# Reshaping a minibinder against an N-6 DNA methylase

A cysteine sits among nonpolar side chains on one helix of our target, the N-6 DNA methylase of Intestinimonas butyriciproducens, facing an 80-residue minibinder. None of these binders has been made or assayed; structures and outcomes alike are predictions.

Target: KEIENGQVFTPPAICRLVAESLRPSVSDVVADLTCGKGTFFNFMPVETNCYGCELDARAYKVAHFLYPGARLELTDIRTYKPDLRFDYVVGNPPFNLKWYAENREYLSQFYYCVKAAQVL

Starting binder: MSSRRFRLIRDKKVDDNTWELVPRSDLDDDDDDDDDEEEEDEEDDEELVELIREKGLRIRFFRDEDDGQVIIVVVKVDNS

Folding the sequences together gives this model.
């Protein structure tokens, strides 16, 4: 259903909790590198300061429809190459999957942390 | 957060549902009572440690109590 590739829908309540904990300003640029249907963007102060990528075309289309001001790419996190640096990276990546990147094998949550650190 | 997933990084509890990743060299006072023997499936995380220190990053995990999902948040230090 919603977990065919190990992804899990992120409940809005946890997205709200994260946003309230971070309290990003209107000038902060936020990325969700596995943005899914874009639920995190709903809780950010400025939609046009939101960036993200999503590999699943169906989820991408929903996110693009709901958050047309967000700067989204239909691409794999491993090939996402933004031309700016972000102030925050948020996300609910799949866990315990094996991802191969940069001639190495990673657990998916580990790679997510590495990639996030590279784009901040 | 599951402990022993990183060789050079340790989880530091921030509150009931939040953990922060901290390089082990920054946690000297908590090492003596822990079982330091690593699981065989731990990752070599030197690159992540260097990025955390070089860019001044803070990585936090938030756990959803209802379904146990974990959200990753990465910020620069002094980003408030």
């Amino acid at each position: 259903k919603e977990i065919e590739n190990g992804q899990v829908f992120t409940p809005p309540a946890i997205c709200r909790l994260v946003a309230e904990s971070l309290r990003p300003s209107v000038s902060d640029v936020v990325a969700d590198l596995t943005c899914g249907k874009g639920t995190f963007f709903n809780f950010m102060p400025v939609e046009t300061n939101c960036y993200g990528c999503e590999l699943d075309a169906r989820a991408y289309k929903v996110a693009h429809f709901l958050y047309p001001g967000a700067r989204l790419e239909l691409t794999d996190i491993r090939t996402y190459k933004p031309d700016l640096r972000f102030d925050y990276v948020v996300g609910n990546p799949p866990f315990n999957l094996k991802w191969y990147a940069e001639n190495r094998e990673y657990l998916s949550q580990f790679y997510y942390c590495v990639k996030a650190a590279q784009v901040l | 957060m599951s402990s022993r997933r990183f060789r050079l990084i340790r989880d530091k509890k921030v509150d009931d549902n939040t953990w922060e990743l901290v390089p082990r060299s920054d946690l000297d006072d908590d090492d003596d009572d822990d079982d330091d023997e690593e699981e065989e499936d731990e990752e070599d995380d030197e690159e992540l440690v260097e990025l955390i220190r070089e860019k001044g990053l803070r990585i936090r995990f938030f756990r959803d109590e209802d379904d146990g999902q974990v959200i990753i948040v990465v910020v620069k230090v002094d980003n408030s």

That cysteine is target C113, and the binder approaches its helix with helix 1 and strand 3. Binder strand 4 pairs with a target strand, I72 and V74 making backbone hydrogen bonds to target G91 and V89, respectively. Each candidate is built on the current lead, and its changes carry forward only if it replaces that lead.

## L57→F

Binder L57, on strand 3, rests against target A117 and L120. Changing it to phenylalanine leaves predicted affinity about level. The ring finds the same partners while contacts along binder helix 1 reshuffle, so the extra bulk seems tolerated but unrewarded.

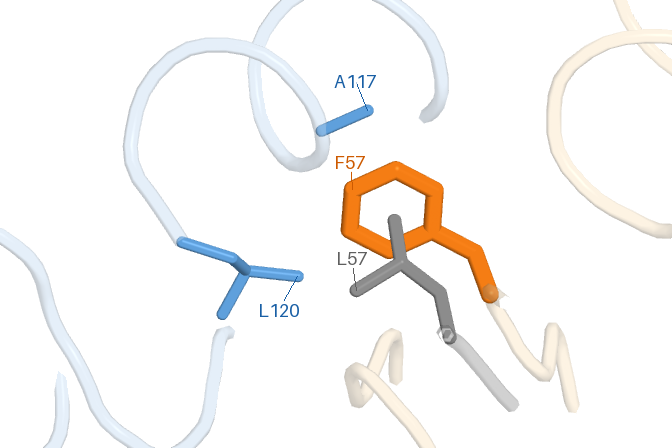
L57→F beside target A117 and L120, with the old side chain gray, the new one orange and target residues blue. In every panel, a dashed line is a polar contact in that particular model; the description keeps to bonds found in a majority of the models.

## S80→N

S80, the binder's last residue, has no stable contact with the target. The binder bearing S80→N is predicted to engage more tightly, and becomes the current lead. N80 has no stable partner either. Binder D44 now meets target R104, and binder F61 meets target C113, but nothing local explains the gain.

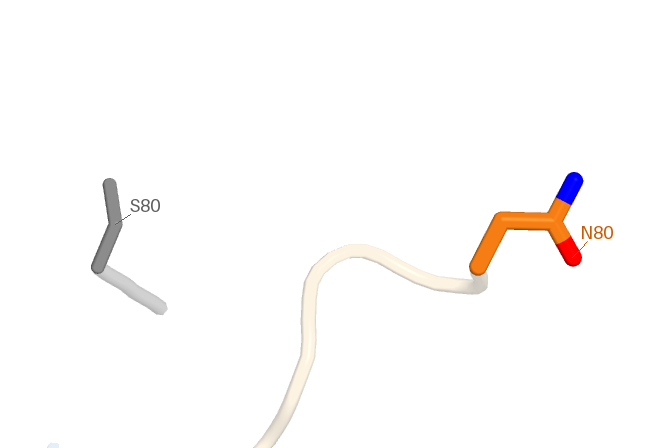
S80→N, with the old binder superposed on the new pose and no target residue near enough to draw.

## E43→P

Binder E43 lies in a loop against target F110. In the proline variant, the modelled interaction weakens. P43 makes no lasting contact, and binder D45 also leaves F110, although D44 moves in. Proline's restricted backbone may keep the loop from settling well on that ring.

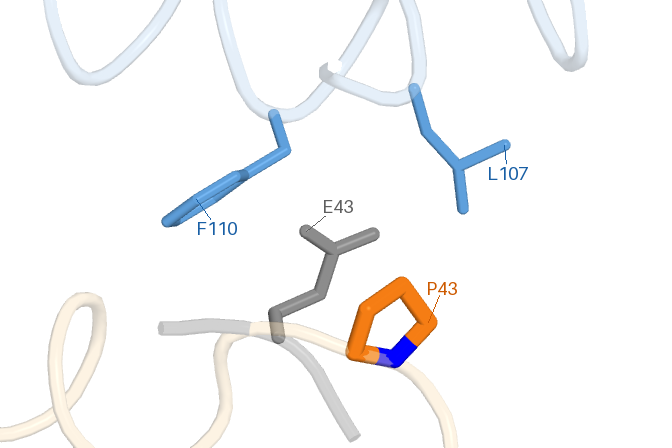
E43→P with target L107 and F110.

## Q69→W

On strand 4, binder Q69 touches target V8 and hydrogen-bonds to target N92 and the F9 backbone. Put simply, tryptophan here is expected to make the binder stick less tightly. The indole lies on target P11 and I14, and binder D64 loses I14. The new packing probably cannot repay the lost hydrogen bonds.

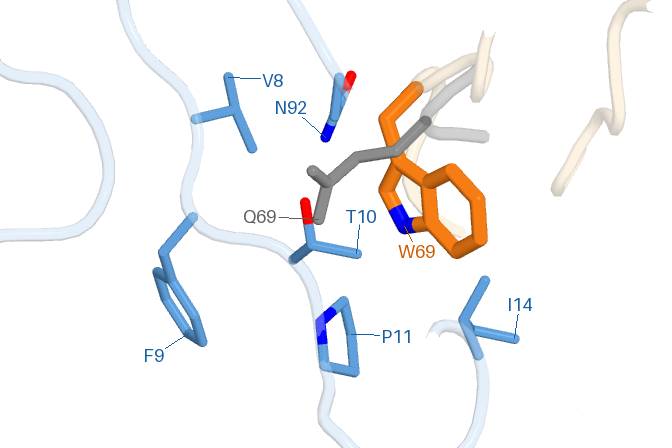
Q69→W among target V8, F9, P11, I14 and N92.

## L51→Y

Binder L51, on helix 1, sits against target A117 and Q118. With tyrosine there, the predicted interaction suffers. Y51 keeps only A117, and binder E47 loses its hydrogen bond to Q118. The long, flat phenol may fit between these helices less comfortably than leucine.

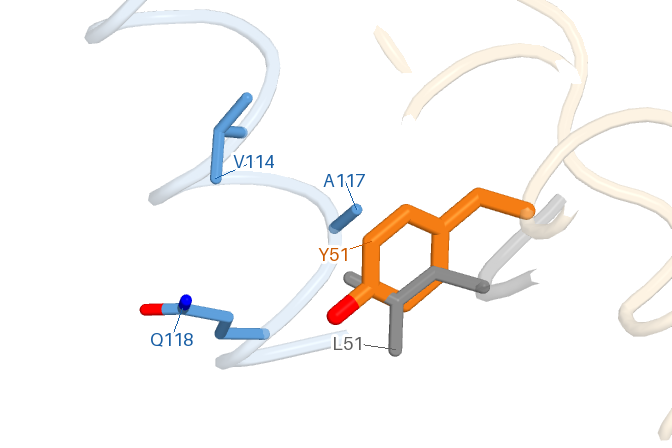
L51→Y with target V114, A117 and Q118.

## L48→W/L57→V

Binder L48 covers target F110, C113 and V114, while L57 meets target A117 and L120. With both changes in place, computed binding is far weaker than for the current lead. The complex cannot be placed reliably, so there are no new contacts to read. Tryptophan might crowd the target helix, or valine fall short of it; this candidate cannot separate the two.

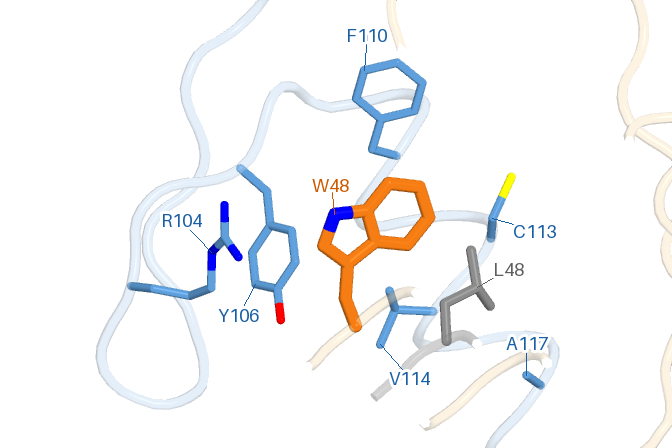
L48→W with target residues including F110, C113 and V114.

## L57→M/I72→V

This candidate pairs a change at binder L57, next to target A117 and L120, with one at I72, which bonds to target G91 and nestles among P93, F95, Q109, Y112 and C113. The result is a loss of predicted affinity. M57 retains only A117, and V72 only P93 and F95, without the backbone bond. Valine plausibly underfills the pocket, though methionine may share the blame.

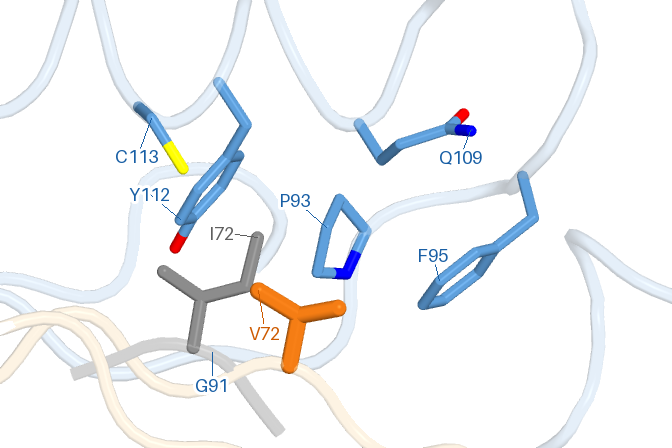
I72→V among target G91, P93, F95, Q109, Y112 and C113.

## E47→D

From helix 1, binder E47 hydrogen-bonds to target Q118. The binder bearing aspartate is modelled to hold less tightly than the current lead. D47 merely grazes target Y106, and the Q118 bond is gone. Since the charge is unchanged, shorter reach is the likely cause.

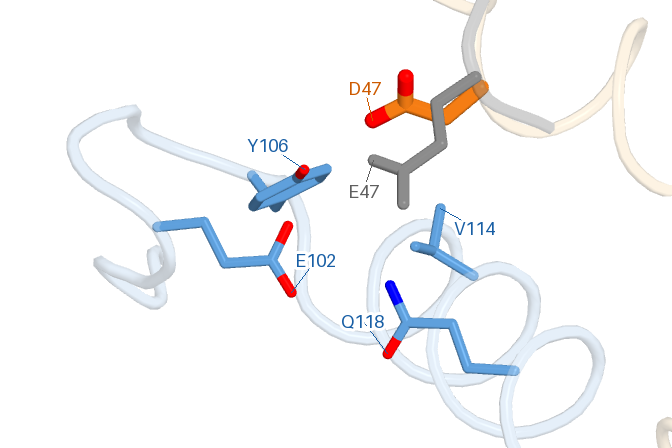
E47→D with target E102, Y106, V114 and Q118.

## R4→G

Binder R4 leans from a loop onto target L107. In the glycine variant, the predicted interaction is essentially preserved, and the lead stays. G4 only brushes target L107 and Q109, while binder E43 gains a salt bridge to target R104. Either the arginine contributes little or the new pairing compensates.

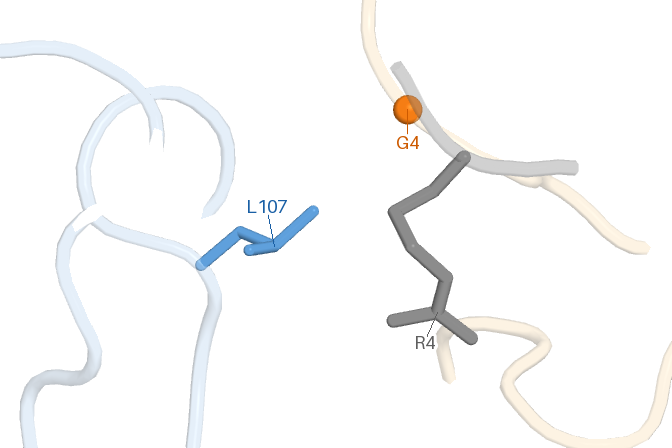
R4→G beside target L107.

## V75→N

Binder V75, on strand 4, lies against target Y88. Simply put, asparagine makes the binder stick more tightly in the prediction, and this becomes the current lead. N75 still touches Y88, while binder E47 trades target Q118 for a salt bridge to R104 and a hydrogen bond to Y106. A polar amide may suit a partly exposed position, but the local contact does not explain the gain.

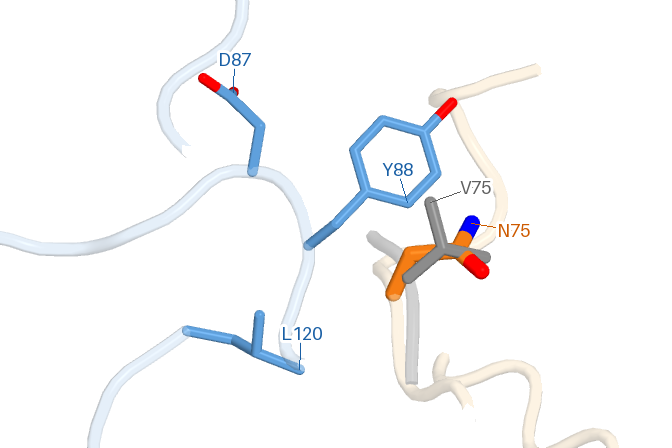
V75→N with target D87, Y88 and L120.

## L48→V

In this lead, binder L48 contacts target C113 and V114. The computed interaction is largely unaffected by shortening it to valine, so leucine stays. V48 rests on target F110 instead, suggesting that this nonpolar face offers a small aliphatic group alternative footholds.

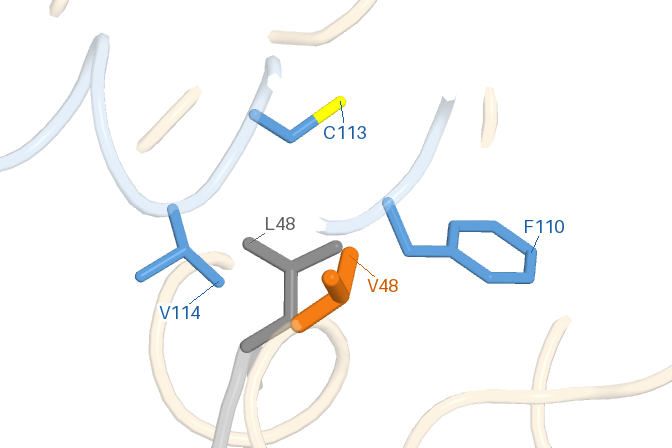
L48→V with target F110, C113 and V114.

## V70→Y/I72→R

Binder V70 touches target F95, and I72 occupies the neighboring pocket while bonding to target G91. With tyrosine and arginine in place, predicted binding is much weaker. Y70 now meets target T10, P11, I14 and N92; R72 meets target V18 and L22 and hydrogen-bonds to S21. Both have left their former partners. The cost of burying a charge could drive this, but so could tyrosine's bulk.

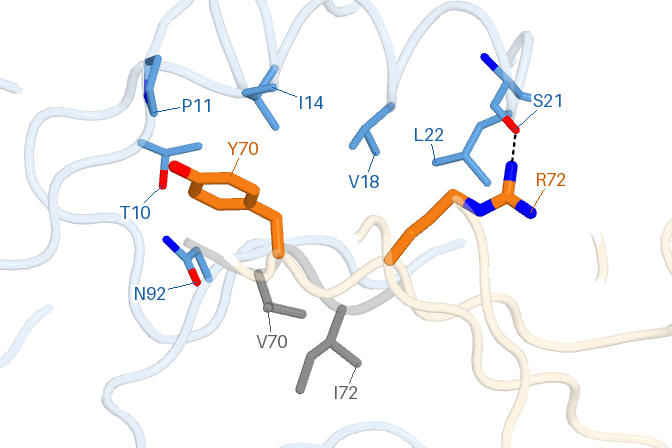
V70→Y/I72→R with target T10, P11, I14, V18, S21, L22 and N92.

## E47→W/I71→N

Binder E47 pairs with target R104, bonds to Y106 and touches V114, close to the like-charged E102. Binder I71 contacts target I14, V18 and N92. Changing both brings a large loss in predicted affinity. W47 lies on target Y106, F110 and V114 without the polar bonds, and N71 sits against I14, F40 and N92. Losing those bonds and placing an amide in largely nonpolar surroundings could each be costly.

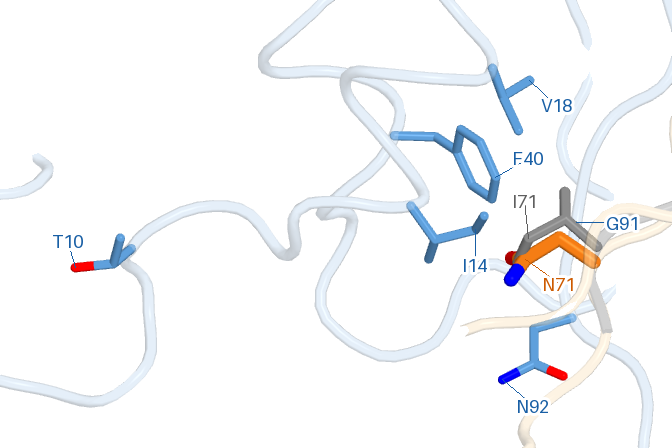
I71→N among target I14, V18, F40 and N92.

## V74→E

Binder V74 pairs its backbone with target V89 and tucks against A116 and L120. The binder bearing glutamate is predicted to engage far less tightly. The pose shifts, the backbone bond disappears, and E74 ends up on target Y88. Most likely the nonpolar recess cannot compensate for stripping water from a carboxylate.

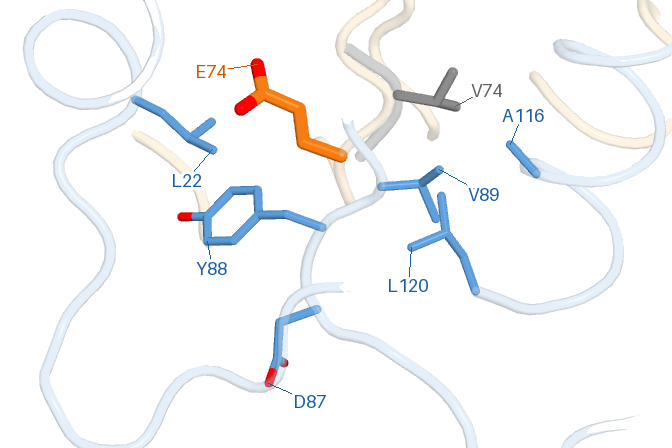
V74→E with target residues including Y88, V89, A116 and L120.

## V70→I/I71→V

Binder V70 faces target F95, while I71 points the other way, toward target I14, V18 and N92. In the doubly changed variant, the modelled interaction strengthens, and it becomes the current lead. I70 keeps F95, and V71 meets I14, V18 and F40. Binder K55 also gains hydrogen bonds to the backbone of target Q118 and L120. Redistributing bulk between β-branched residues may seat the strand better, though neither change can be credited alone.

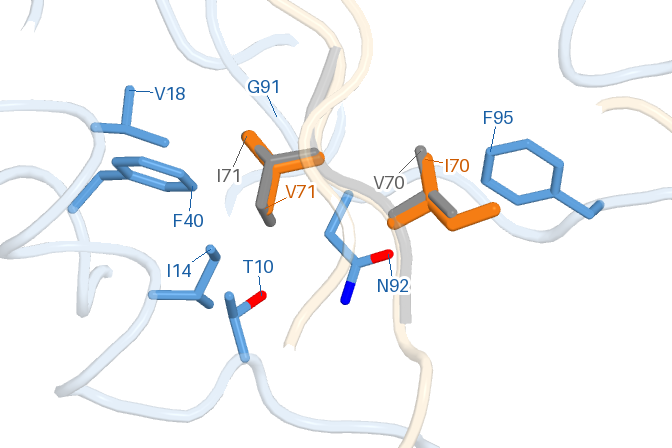
V70→I/I71→V among target I14, V18, F40, N92 and F95.

## D33→N

D33 lies in the binder's acidic loop, with no persistent target partner. In short, asparagine is expected to leave the binder sticking much as before. N33 likewise makes no lasting contact, so this charge probably matters little to the interface.

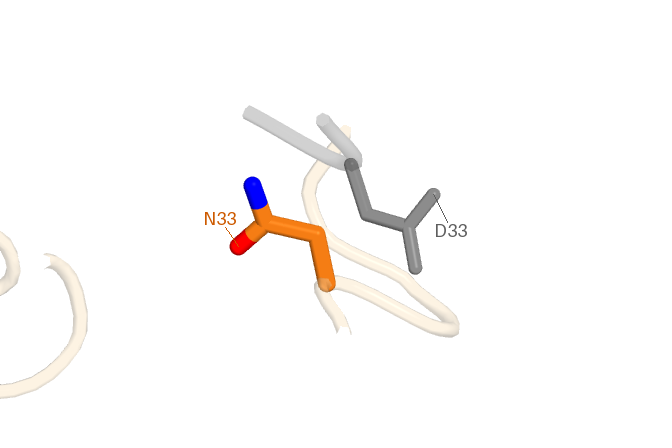
D33→N, with the old binder superposed on the new pose and no target residue near enough to draw.

## R4→W

Binder R4 still rests on target L107. With tryptophan there, the predicted interaction suffers. W4 only skims target Q109, while binder F61 loses target C113 and F62 loses target L17. Since glycine is tolerated in an earlier lead, the indole's bulk is a likelier culprit than the missing arginine.

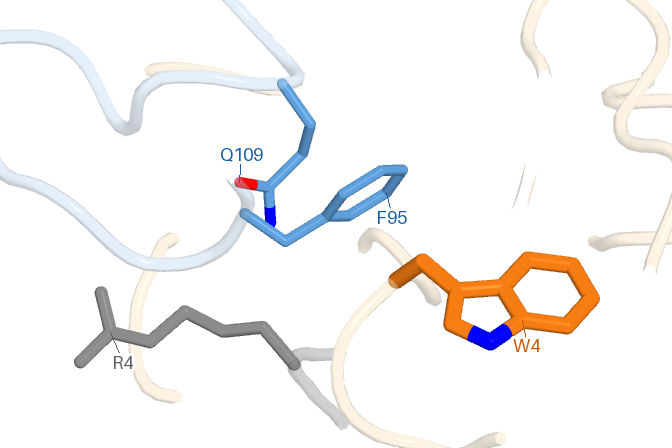
R4→W with target F95 and Q109, the old binder superposed on the new pose.

## N75→L

Binder N75 lies on target Y88. With leucine in place, computed binding is far weaker than for the current lead. L75 still touches Y88, but binder L48 loses target C113 and V114, and binder K55 its bond to the target A117 backbone. Asparagine outperforms both valine and leucine, hinting at a preference for polarity, though the local contact does not account for so large a drop.

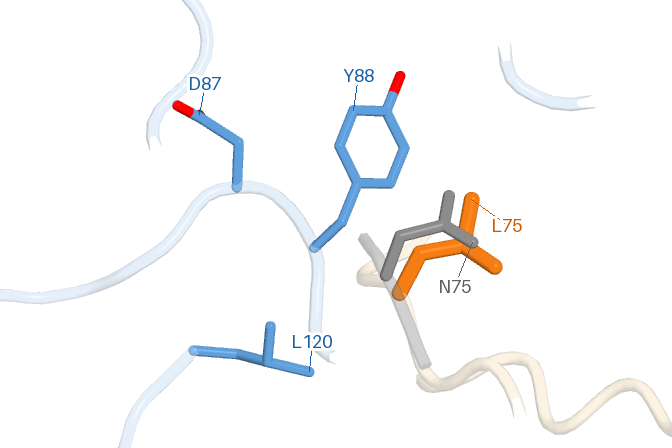
N75→L with target D87, Y88 and L120.

## The design with V70→I/I71→V/V75→N/S80→N

The best design overall carries these four changes. It is predicted to bind far better than the starting binder, with a confidently modelled interface.

Final binder: MSSRRFRLIRDKKVDDNTWELVPRSDLDDDDDDDDDEEEEDEEDDEELVELIREKGLRIRFFRDEDDGQIVIVVNKVDNN

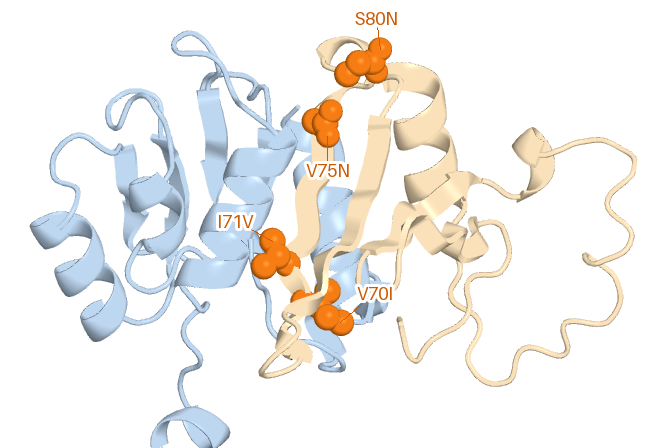
The final complex, with the target pale blue, the binder pale orange and side chains that differ from the start as orange spheres.

## What this target wants

The predictions favor a binder strand that pairs with target V89 and G91 and presents branched, nonpolar side chains on both faces. On one, binder I70 covers target F95, I72 fills the pocket of P93, F95, Y112 and C113, and V74 meets A116 and L120. On the other, binder V71 meets target I14, V18 and F40, and V73 meets L22 and V90. Amides are favored at either end: binder Q69 for hydrogen bonds to target F9 and N92, and N75 beside target Y88.

Along the target's C113 helix, the models favor aliphatic residues at binder 48 and 51, accept leucine or phenylalanine at 57, and prefer glutamate's reach to aspartate's at 47. Binder K55 bonds to the backbone at that helix's end. Asparagine at binder 80 is also favored, for no evident structural reason.

The clearest things to avoid, by these predictions, are glutamate at binder 74 and leucine at 75, followed by tryptophan at 4 or 69, tyrosine at 51 and proline at 43. Arginine or valine at 72, asparagine at 71 and large aromatics at 47, 48 or 70 are suspect too, though each appears only alongside another change.